Reading an antibody interface with acyl carrier protein

The target is acyl carrier protein: MTTALEQVFADALGIDVGSISDQLAYNSIPQWDSVAHMGLIAQLEDCYGVLLDTDDIIDMSSVAKAREILAKYGVAL

The starting antibody Fv, with its heavy chain (HC) and light chain (LC) each numbered sequentially: VH: QVQLQQSGPRLVRPSQTLSLTCAISGDSITGRFKIWSWIRQSPSRGLEWLGRTLYLGRWDNEYAVSVKSRITVNPDTSRNQFTLQLNSVTPEDTALYYCARTSLSLGPFAFDYWGQGTLVTVSS VL: QSALTQPASVSGSPGQSITISCTGTSSDVGGLEFATWYQQHPDKAPKVLLYYVTKRPSGVSSRFSGSKSGNTASLTISGLQAEDQADYHCSSYASGLGGVFGGGTKLTVL

Computed backbone of the complex, before any changes:
């Protein structure tokens, strides 16, 4: 039920893992601000062994987008 | 080794602008996952975070509510430094001022490197 | 912006354990998921002891441990030593409010 991706988001944003959905977006909740975003990227790179480029970091505007971007780097979700 | 070197005046008159500079060596101000902050410390208020800048393809700033109307933090990539401007100071702004870095591997509010501190007195 | 409350002082004898509390005064900030603890000796900048409530940076003794319950984060120092005499600060980060520090706790080792 809970995936590694959902847990990374919950940990990085400091919210309950049950709140994570594909529609959750940057700045749609106060916990997902620019600082949390940087922390999220760092944890995603560590968890999946990828190095995201700047355009992908900026474009990662939702959980759904994160799945798309990580797939581009070969991450099976 | 990361080092933060502060400079600026130690005495400022009331109503003037307090300006401090933090020069960074051993790291880049545009480094990924780095946040650059100003913090002050006084006996009456303890440690007080004032504001920060960070780079995410463009500069993003955030300031403490208590000083938001008077503060600016300015990054300068060409000199690898950032400045604090605090306008309209009063004697209550007298404090030991620090610049500090957060590396987000330690979380969003953990300061792993600090400048040497600058004691600023606001007095006529 | 919410305040974090710490006791003004605590004391202990060498070899004892002591605990310093850090309590959020607002339910909006009471989670403390990013609670950070600092040690500050006189005339020095603060040094991180714990981050993410419980994690220790490399080089910090396992005598320092952290926990949280509700709106309170706690720092426990076991096997108290003379060099532990210092000021201890907690901090928290809350989106929309920025970061805040507690008022600080002076630890005296008797």
């Amino acid at each position: 039920m809970t995936t590694a991706l959902e847990q990374v988001f919950a940990d990085a944003l400091g919210i309950d893992v049950g709140s994570i959905s594909d529609q959750l977006a940057y700045n749609s909740i106060p916990q997902w601000d620019s600082v949390a975003h940087m922390g999220l990227i760092a944890q995603l790179e560590d968890c999946y062994g990828v190095l995201l480029d700047t355009d992908d970091i900026i474009d990662m505007s939702s959980v759904a987008k994160a799945r798309e971007i990580l797939a581009k780097y070969g991450v099976a979700l | 080794q990361v080092q933060l070197q502060q400079s600026g005046p130690r005495l400022v008159r009331p109503s003037q602008t307090l300006s401090l500079t933090c020069a960074i060596s051993g790291d880049s101000i545009t480094g990924r996952f780095k946040i650059w902050s100003w913090i002050r410390q006084s006996p009456s208020r303890g440690l007080e975070w004032l504001g920060r800048t960070l780079y995410l393809g463009r500069w993003d700033n955030e300031y403490a509510v208590s000083v938001k109307s008077r503060i600016t933090v300015n990054p300068d990539t060409s000199r690898n430094q950032f400045t604090l401007q605090l306008n309209s100071v009063t004697p209550e702004d007298t404090a030991l001022y620090y610049c500090a870095r957060t590396s987000l591997s330690l979380g969003p509010f953990a300061f792993d490197y600090w400048g040497q501190g600058t004691l600023v007195t606001v007095s006529s | 912006q919410s305040a974090l409350t710490q006791p003004a002082s605590v004391s202990g004898s060498p070899g004892q354990s002591i605990t310093i509390s850090c309590t959020g005064t607002s339910s909006d900030v009471g989670g403390l998921e990013f609670a950070t603890w600092y040690q500050q000796h006189p005339d020095k900048a603060p040094k991180v002891l714990l981050y993410y409530v419980t994690k220790r940076p490399s080089g910090v003794s396992s005598r320092f441990s952290g926990s949280k319950s509700g709106n309170t984060a706690s720092l426990t120092i076991s096997g108290l030593q003379a060099e532990d005499q210092a000021d201890y600060h907690c901090s928290s980060y809350a989106s929309g409010l920025g970061g805040v520090f507690g008022g600080g706790t002076k630890l005296t080792v008797l």

Every structure and every change in binding described here is computed, not measured.

Round 1 puts tyrosine in place of HC Arg32, lysine in place of HC Asp60 and arginine in place of LC Gly96. Relative to the start, is this variant expected to bind more tightly or more loosely?

Prediction: More loosely. In the start, HC Arg32 forms a salt bridge with target Glu45 and a hydrogen bond to the backbone of target Leu52. HC Asp60 hydrogen-bonds to target Ser34, and LC Gly96 grazes target Asp33. The variant cannot be placed reliably, so its contacts are unknown, and no single mutation can be blamed.

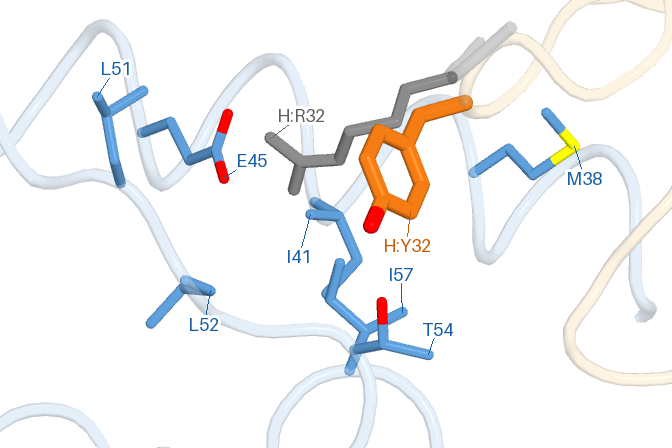
Tyrosine in place of HC Arg32, overlaid on the earlier pose near target Glu45 and Leu52, with the old side chain gray, the new one orange and target residues blue. These views use one predicted model apiece and draw its polar contacts as dashes; the description keeps to bonds found in a majority of the models.

Round 2 tries only tyrosine in place of HC Arg32. Would dropping it from the panel mean missing a better predicted binder?

Prediction: No, modelled binding declines. The pose is again uncertain, but this mutation alone is enough to do harm. Tyrosine lacks the positive charge that arginine offers target Glu45, which probably explains the loss.

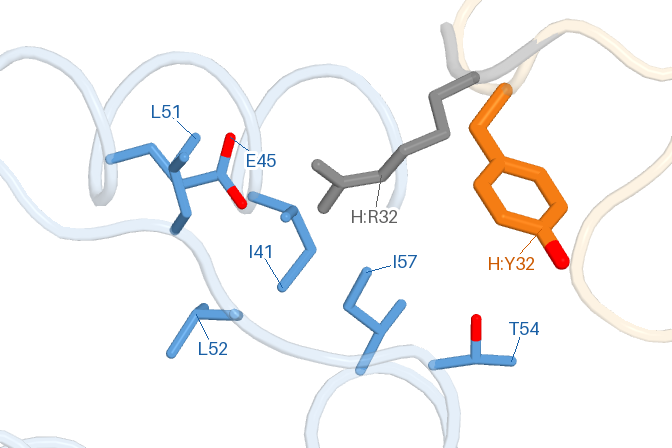
Tyrosine in place of HC Arg32, overlaid on the earlier pose beside target Ile41, Glu45 and Leu52.

For round 3, true or false: isoleucine in place of HC Arg32, with tryptophan in place of HC Phe33, strengthens predicted binding?

Prediction: False; computed binding weakens. HC Phe33 rests against a hydrophobic patch formed by target Met38, Ile41 and Ala42. No dependable pose emerges for the variant. Isoleucine cannot keep arginine's salt bridge, and tryptophan may be too bulky for the patch, so either could contribute.

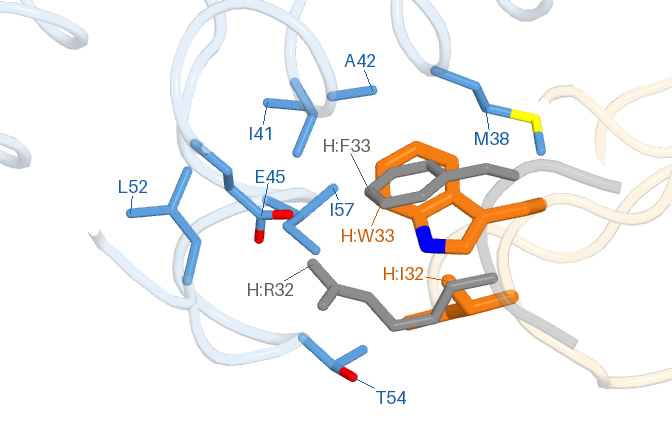
Isoleucine in place of HC Arg32 and tryptophan in place of HC Phe33, with target Met38, Ile41, Ala42 and Glu45.

In round 4, what does lysine in place of HC Leu104 do to complex formation?

Prediction: Complex formation is strongly favored in the model, and this becomes the best design so far. Leucine contacts target Met38, whereas lysine lies against target Ala42 and forms a salt bridge with target Asp46. HC Pro108 gains contact with target Val35 and Gly39, and HC Leu56 with target Ile58, while HC Leu54 leaves target Met38. A polar residue may suit this position better than leucine, and the benefit could come from the wider repacking as much as from the salt bridge.

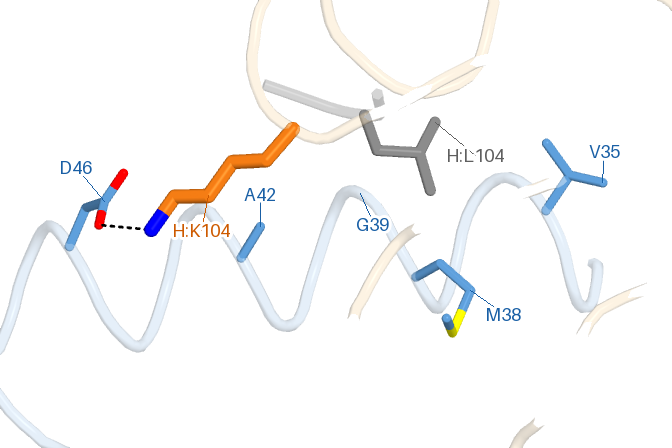
Lysine in place of HC Leu104, with target Met38, Ala42 and Asp46.

Round 5 puts isoleucine in place of LC Phe34. Is predicted binding tighter or looser than in the best design so far?

Prediction: Looser. The phenylalanine ring lies against target Leu13 and Gly14, while isoleucine finds no lasting contact. LC Ser95 also loses its hydrogen bond to the backbone of target Pro30. Both side chains are hydrophobic, so the ring's particular size and shape seem to matter.

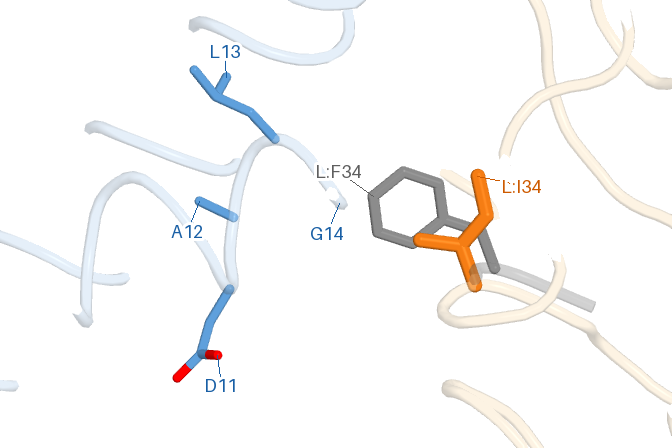
Isoleucine in place of LC Phe34, near target Leu13 and Gly14.

Round 6 combines tyrosine in place of HC Phe109, asparagine in place of LC Glu33 and tryptophan in place of LC Gly99. Would skipping it mean missing a better predicted binder?

Prediction: Yes, it is expected to bind better, and all three mutations carry forward. LC Trp99 reaches target Val35, where glycine has no stable contact. LC Asn33 hydrogen-bonds to the backbone of target Gly14, which glutamate simply leans against. HC Tyr109 keeps phenylalanine's contact with target Val35 but not with Ala36. In addition, HC Glu62 no longer sits close to the like-charged target Asp33. Added burial, a new hydrogen bond and less repulsion could each help, but their shares cannot be separated.

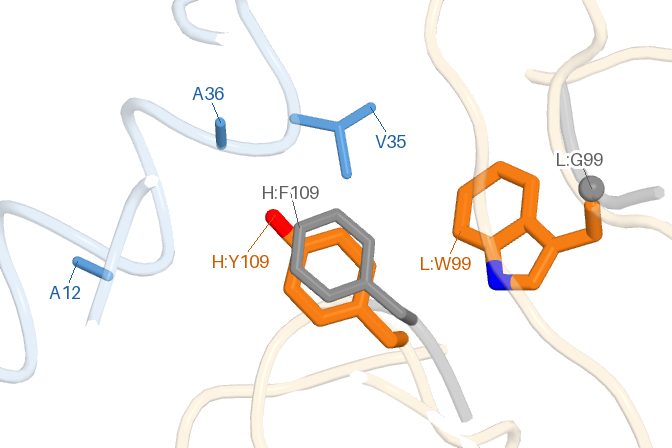
Tyrosine in place of HC Phe109 and tryptophan in place of LC Gly99, with target Val35 and Ala36.

For round 7, true or false: phenylalanine in place of both HC Tyr109 and LC Tyr93 strengthens predicted binding?

Prediction: False; modelled binding gets weaker. Each mutation removes a hydroxyl and leaves the ring. Both rings still meet target Val35, but LC Phe93 cannot make tyrosine's hydrogen bond to target Asp33. That missing bond is a plausible cause, although the HC mutation may also contribute.

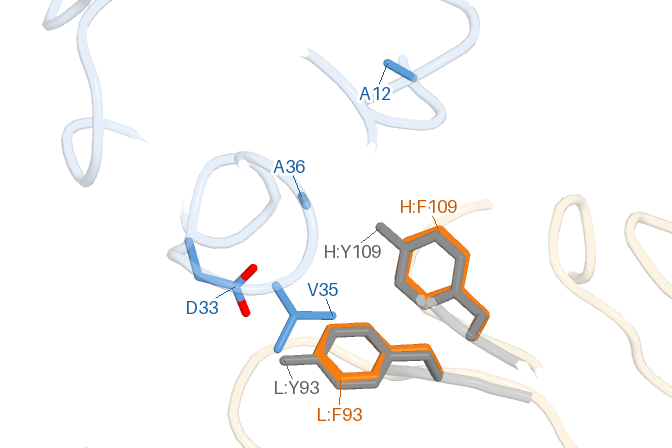
Phenylalanine in place of HC Tyr109 and LC Tyr93, with target Asp33 and Val35.

In round 8, how does threonine in place of HC Tyr55 affect complex formation?

Prediction: Computed complex formation is about the same, and the mutation is not kept. Either side chain only brushes target Met38. Neighboring HC Leu56 trades target Ile58 for target Ser34 and His37. The ring at HC position 55 appears to contribute little.

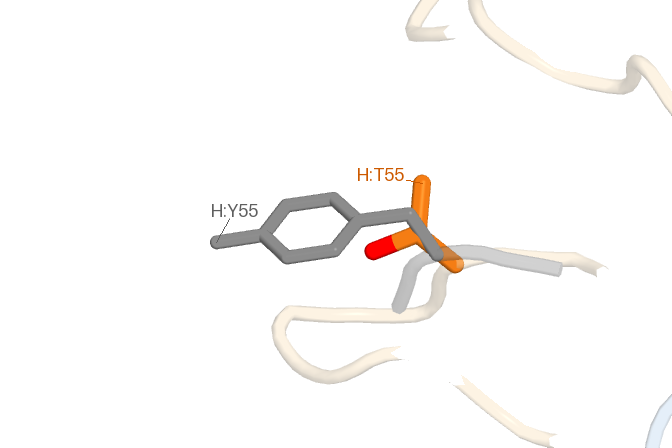
Threonine in place of HC Tyr55, with no target residue near enough to draw.

Round 9 puts histidine in place of HC Arg52 and glycine in place of HC Asp60. Should we expect a tighter or a looser binder than the best design so far?

Prediction: Looser. The original residues each hydrogen-bond to target Ser34. The shorter histidine merely skims target Val35, and glycine has no side chain to offer. HC Leu56 also loses target Ile58. The result suggests that polar partners for target Ser34 matter, without saying which matters more.

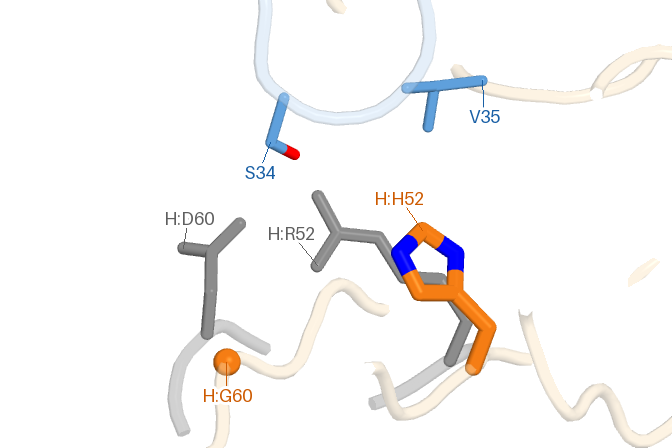
Histidine in place of HC Arg52 and glycine in place of HC Asp60, with target Ser34 and Val35.

Round 10 pairs tryptophan in place of LC Phe34 with aspartate in place of LC Tyr93. Would leaving it out cost us a better predicted binder?

Prediction: No, modelled binding falls sharply. LC Phe34 by now only grazes target residues Asp11 to Gly14, and tryptophan settles against Asp11. LC Asp93 loses tyrosine's hydrogen bond to target Asp33 and its packing against target Asp33 and Val35. It also brings negative charge toward an acidic spot, which may compound the loss.

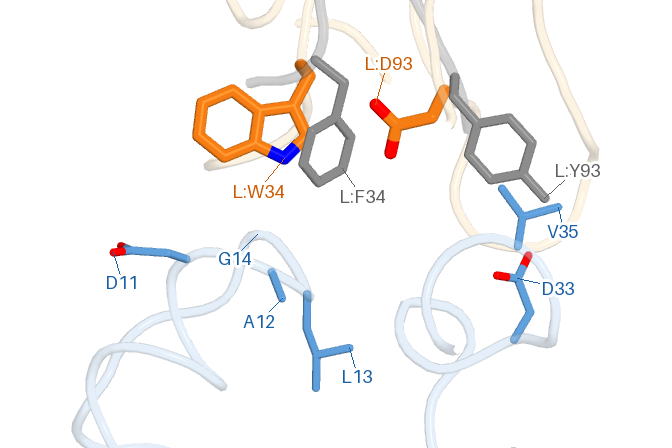
Tryptophan in place of LC Phe34 and aspartate in place of LC Tyr93, with target Asp11, Asp33 and Val35.

For round 11, true or false: lysine in place of LC Ser95, with leucine in place of LC Trp99, improves predicted binding?

Prediction: False; binding is expected to weaken. Serine hydrogen-bonds to target Asp33 and the backbone of target Pro30. Lysine only rests against Pro30, forming no salt bridge despite its charge. Leucine loses tryptophan's contact with target Val35, and HC Glu62 is again close to target Asp33. Lost hydrogen bonding and lost packing are both plausible causes.

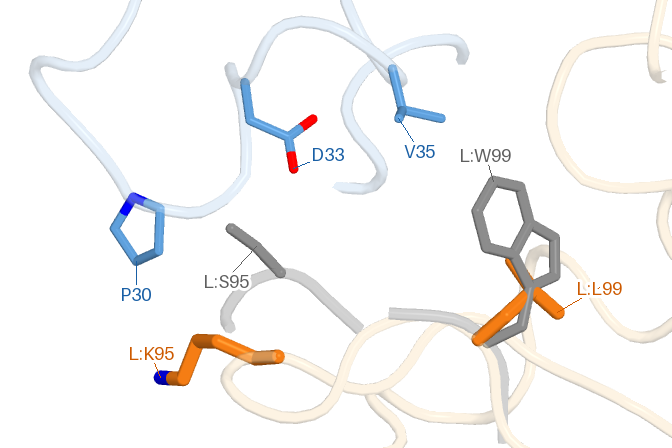
Lysine in place of LC Ser95 and leucine in place of LC Trp99, with target Pro30, Asp33 and Val35.

Round 12 brings glutamine in place of HC Leu54, isoleucine in place of HC Tyr109 and glutamate in place of LC Tyr52. What happens to complex formation?

Prediction: It is strongly disfavored in the model. Beforehand, HC Leu54 contacts target Ser34 and Met38, HC Tyr109 contacts target Val35, and LC Tyr52 lightly touches target Gln43. The variant has no trustworthy pose, so disrupted packing along this helix is only a guess.

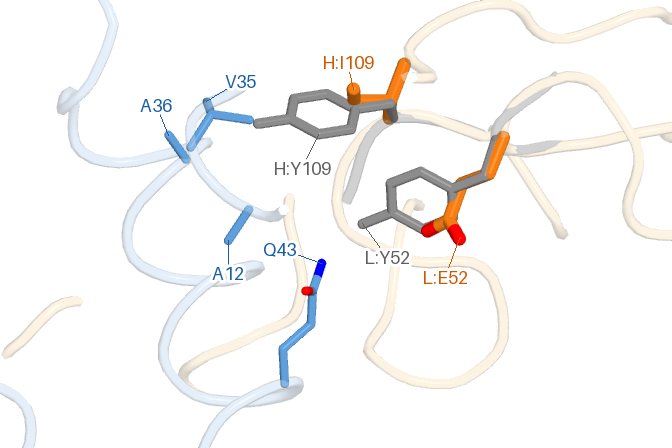
Isoleucine in place of HC Tyr109 and glutamate in place of LC Tyr52, overlaid on the earlier pose near target Val35 and Gln43.

Round 13 puts histidine in place of HC Pro108. Against the best design so far, is modelled binding tighter or looser?

Prediction: Looser. Proline sits against target Gly39. Histidine contacts target Val35, Met38 and Gly39 and hydrogen-bonds to the backbones of Val35 and Gly39. Other contacts shift both ways, with losses including the salt bridge that HC Lys104 has made with target Glu45 since round 6. The richer local contacts do not explain the decline; perhaps proline's rigidity holds the loop in a useful shape.

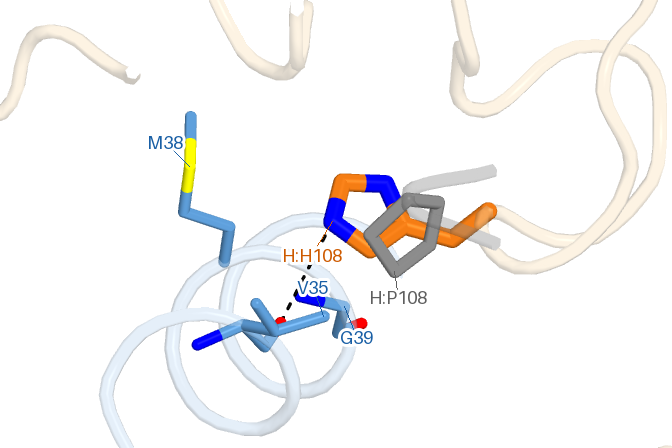
Histidine in place of HC Pro108, with target Val35, Met38 and Gly39.

Round 14 tests tryptophan in place of LC Phe34 alone. Would discarding it mean missing a better predicted binder?

Prediction: No, computed binding declines. Where phenylalanine skims target Asp11 to Gly14, tryptophan lies against target Val35, and HC Tyr109 loses its own contact there. HC Leu54 also leaves target Met38. The larger ring may displace useful neighbors. The decline is smaller than in round 10, suggesting that LC Asp93 adds harm in that pair.

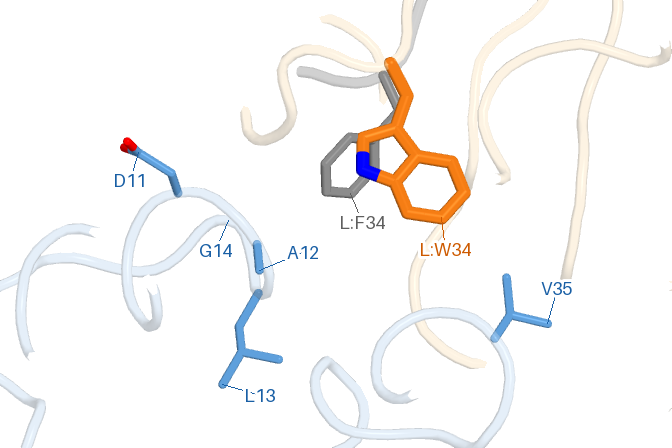
Tryptophan in place of LC Phe34, with target Asp11 to Gly14 and Val35.

For round 15, true or false: valine in place of HC Leu56, with tryptophan in place of HC Tyr109, strengthens predicted binding?

Prediction: False; modelled binding becomes far weaker. Valine keeps target Ile58 and adds Met38, while tryptophan keeps target Val35 and adds Ala36. However, HC Arg52 loses its hydrogen bond to target Ser34, and HC Leu54 loses target Ser34 and Met38. The altered sizes may shift the antibody away from more valuable contacts.

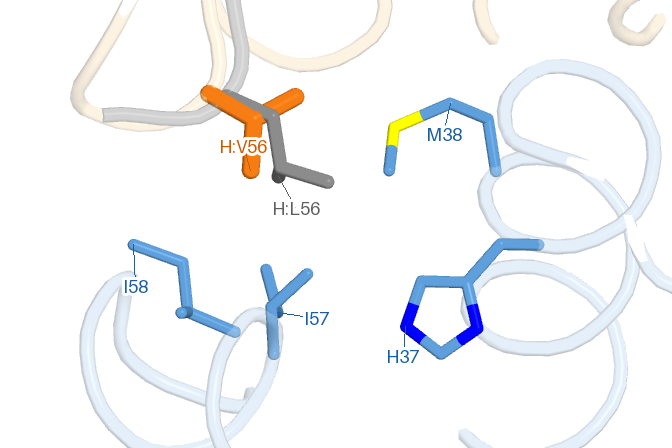
Valine in place of HC Leu56, with target Met38 and Ile58.

Round 16 puts aspartate in place of HC Lys104 and phenylalanine in place of LC Tyr52. How does complex formation respond?

Prediction: It is favored in the model, and both mutations carry forward. HC Asp104 has no persistent contact, giving up lysine's packing against target Ala42 and salt bridge with target Glu45. LC Phe52 rests against target Gln43, which tyrosine only brushes. HC Ile35 gains target Met38, and HC Leu56 moves from target Ile58 to Tyr26 and Ser34, while HC Pro108 and Tyr109 lose target Gly39 and Val35, respectively. The salt bridge appears dispensable here. Repacking may explain the gain, but neither mutation can take sole credit.

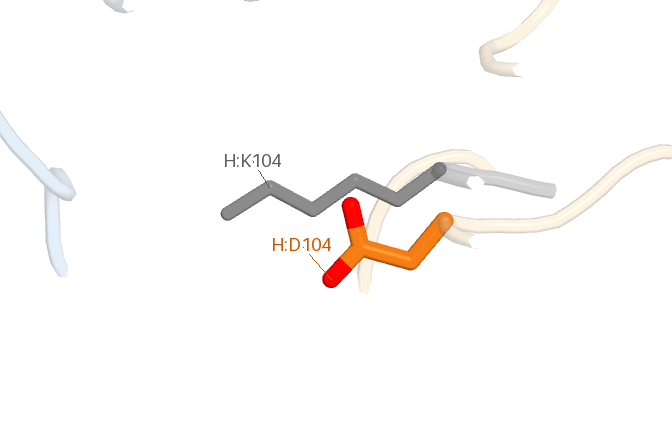
Aspartate in place of HC Lys104, with the old binder overlaid on the new pose and no target residue near enough to draw.

Round 17 combines histidine in place of HC Pro108, histidine in place of LC Ser95 and lysine in place of LC Trp99. Is predicted binding tighter or looser than in the best design so far?

Prediction: Much looser. HC His108 keeps proline's current contact with target Met38 and adds Gly39. LC His95 trades serine's contact with target Gln31 for packing and a backbone hydrogen bond at target Pro30. LC Lys99 loses tryptophan's hold on target Val35, and HC Leu56 leaves target Tyr26 and Ser34. Losing the aromatic packing and the rigid proline plausibly outweighs the gains.

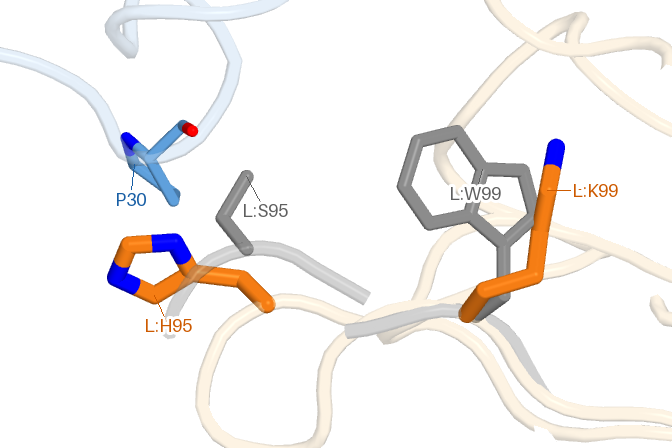
Histidine in place of LC Ser95 and lysine in place of LC Trp99, with target Pro30 and the old binder overlaid on the new pose.

The best design overall comes from round 16 and carries HC Asp104 and Tyr109 with LC Asn33, Phe52 and Trp99. It is predicted to bind far better than the start, with a confidently modelled interface.

Its sequence is: VH: QVQLQQSGPRLVRPSQTLSLTCAISGDSITGRFKIWSWIRQSPSRGLEWLGRTLYLGRWDNEYAVSVKSRITVNPDTSRNQFTLQLNSVTPEDTALYYCARTSDSLGPYAFDYWGQGTLVTVSS VL: QSALTQPASVSGSPGQSITISCTGTSSDVGGLNFATWYQQHPDKAPKVLLYFVTKRPSGVSSRFSGSKSGNTASLTISGLQAEDQADYHCSSYASGLGWVFGGGTKLTVL

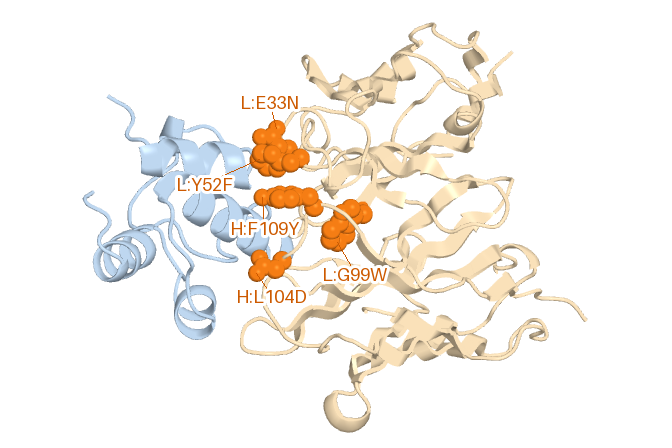
The final complex, with the target pale blue, the binder pale orange and side chains that differ from the start as orange spheres.

The predictions favor a binder that covers the target helix bearing Val35 and Met38 with hydrophobic side chains. Aromatic LC Phe34, Tyr93 and Trp99 gather around target Val35, while HC Phe33, Ile35, Leu54 and Pro108 cover target Met38. Around this core, they favor well-placed polar partners: positive HC Arg32 for target Glu45, HC Arg52 and Asp60 for target Ser34, and the LC Tyr93 hydroxyl for target Asp33. HC position 104 seems to prefer a polar residue to leucine and need not touch the target. Several of these preferences rest on combined mutations and are therefore tentative.

The predictions disfavor removing those polar partners, replacing HC Pro108 with histidine, or exchanging LC Phe34 for a branched or bulkier side chain. Combinations that replace LC Ser95 and Trp99, or HC Tyr109, also fare worse. Above all, they favor side chains that fit with their neighbors over ones that add local contacts at the expense of the hold on target Ser34, Val35 and Met38.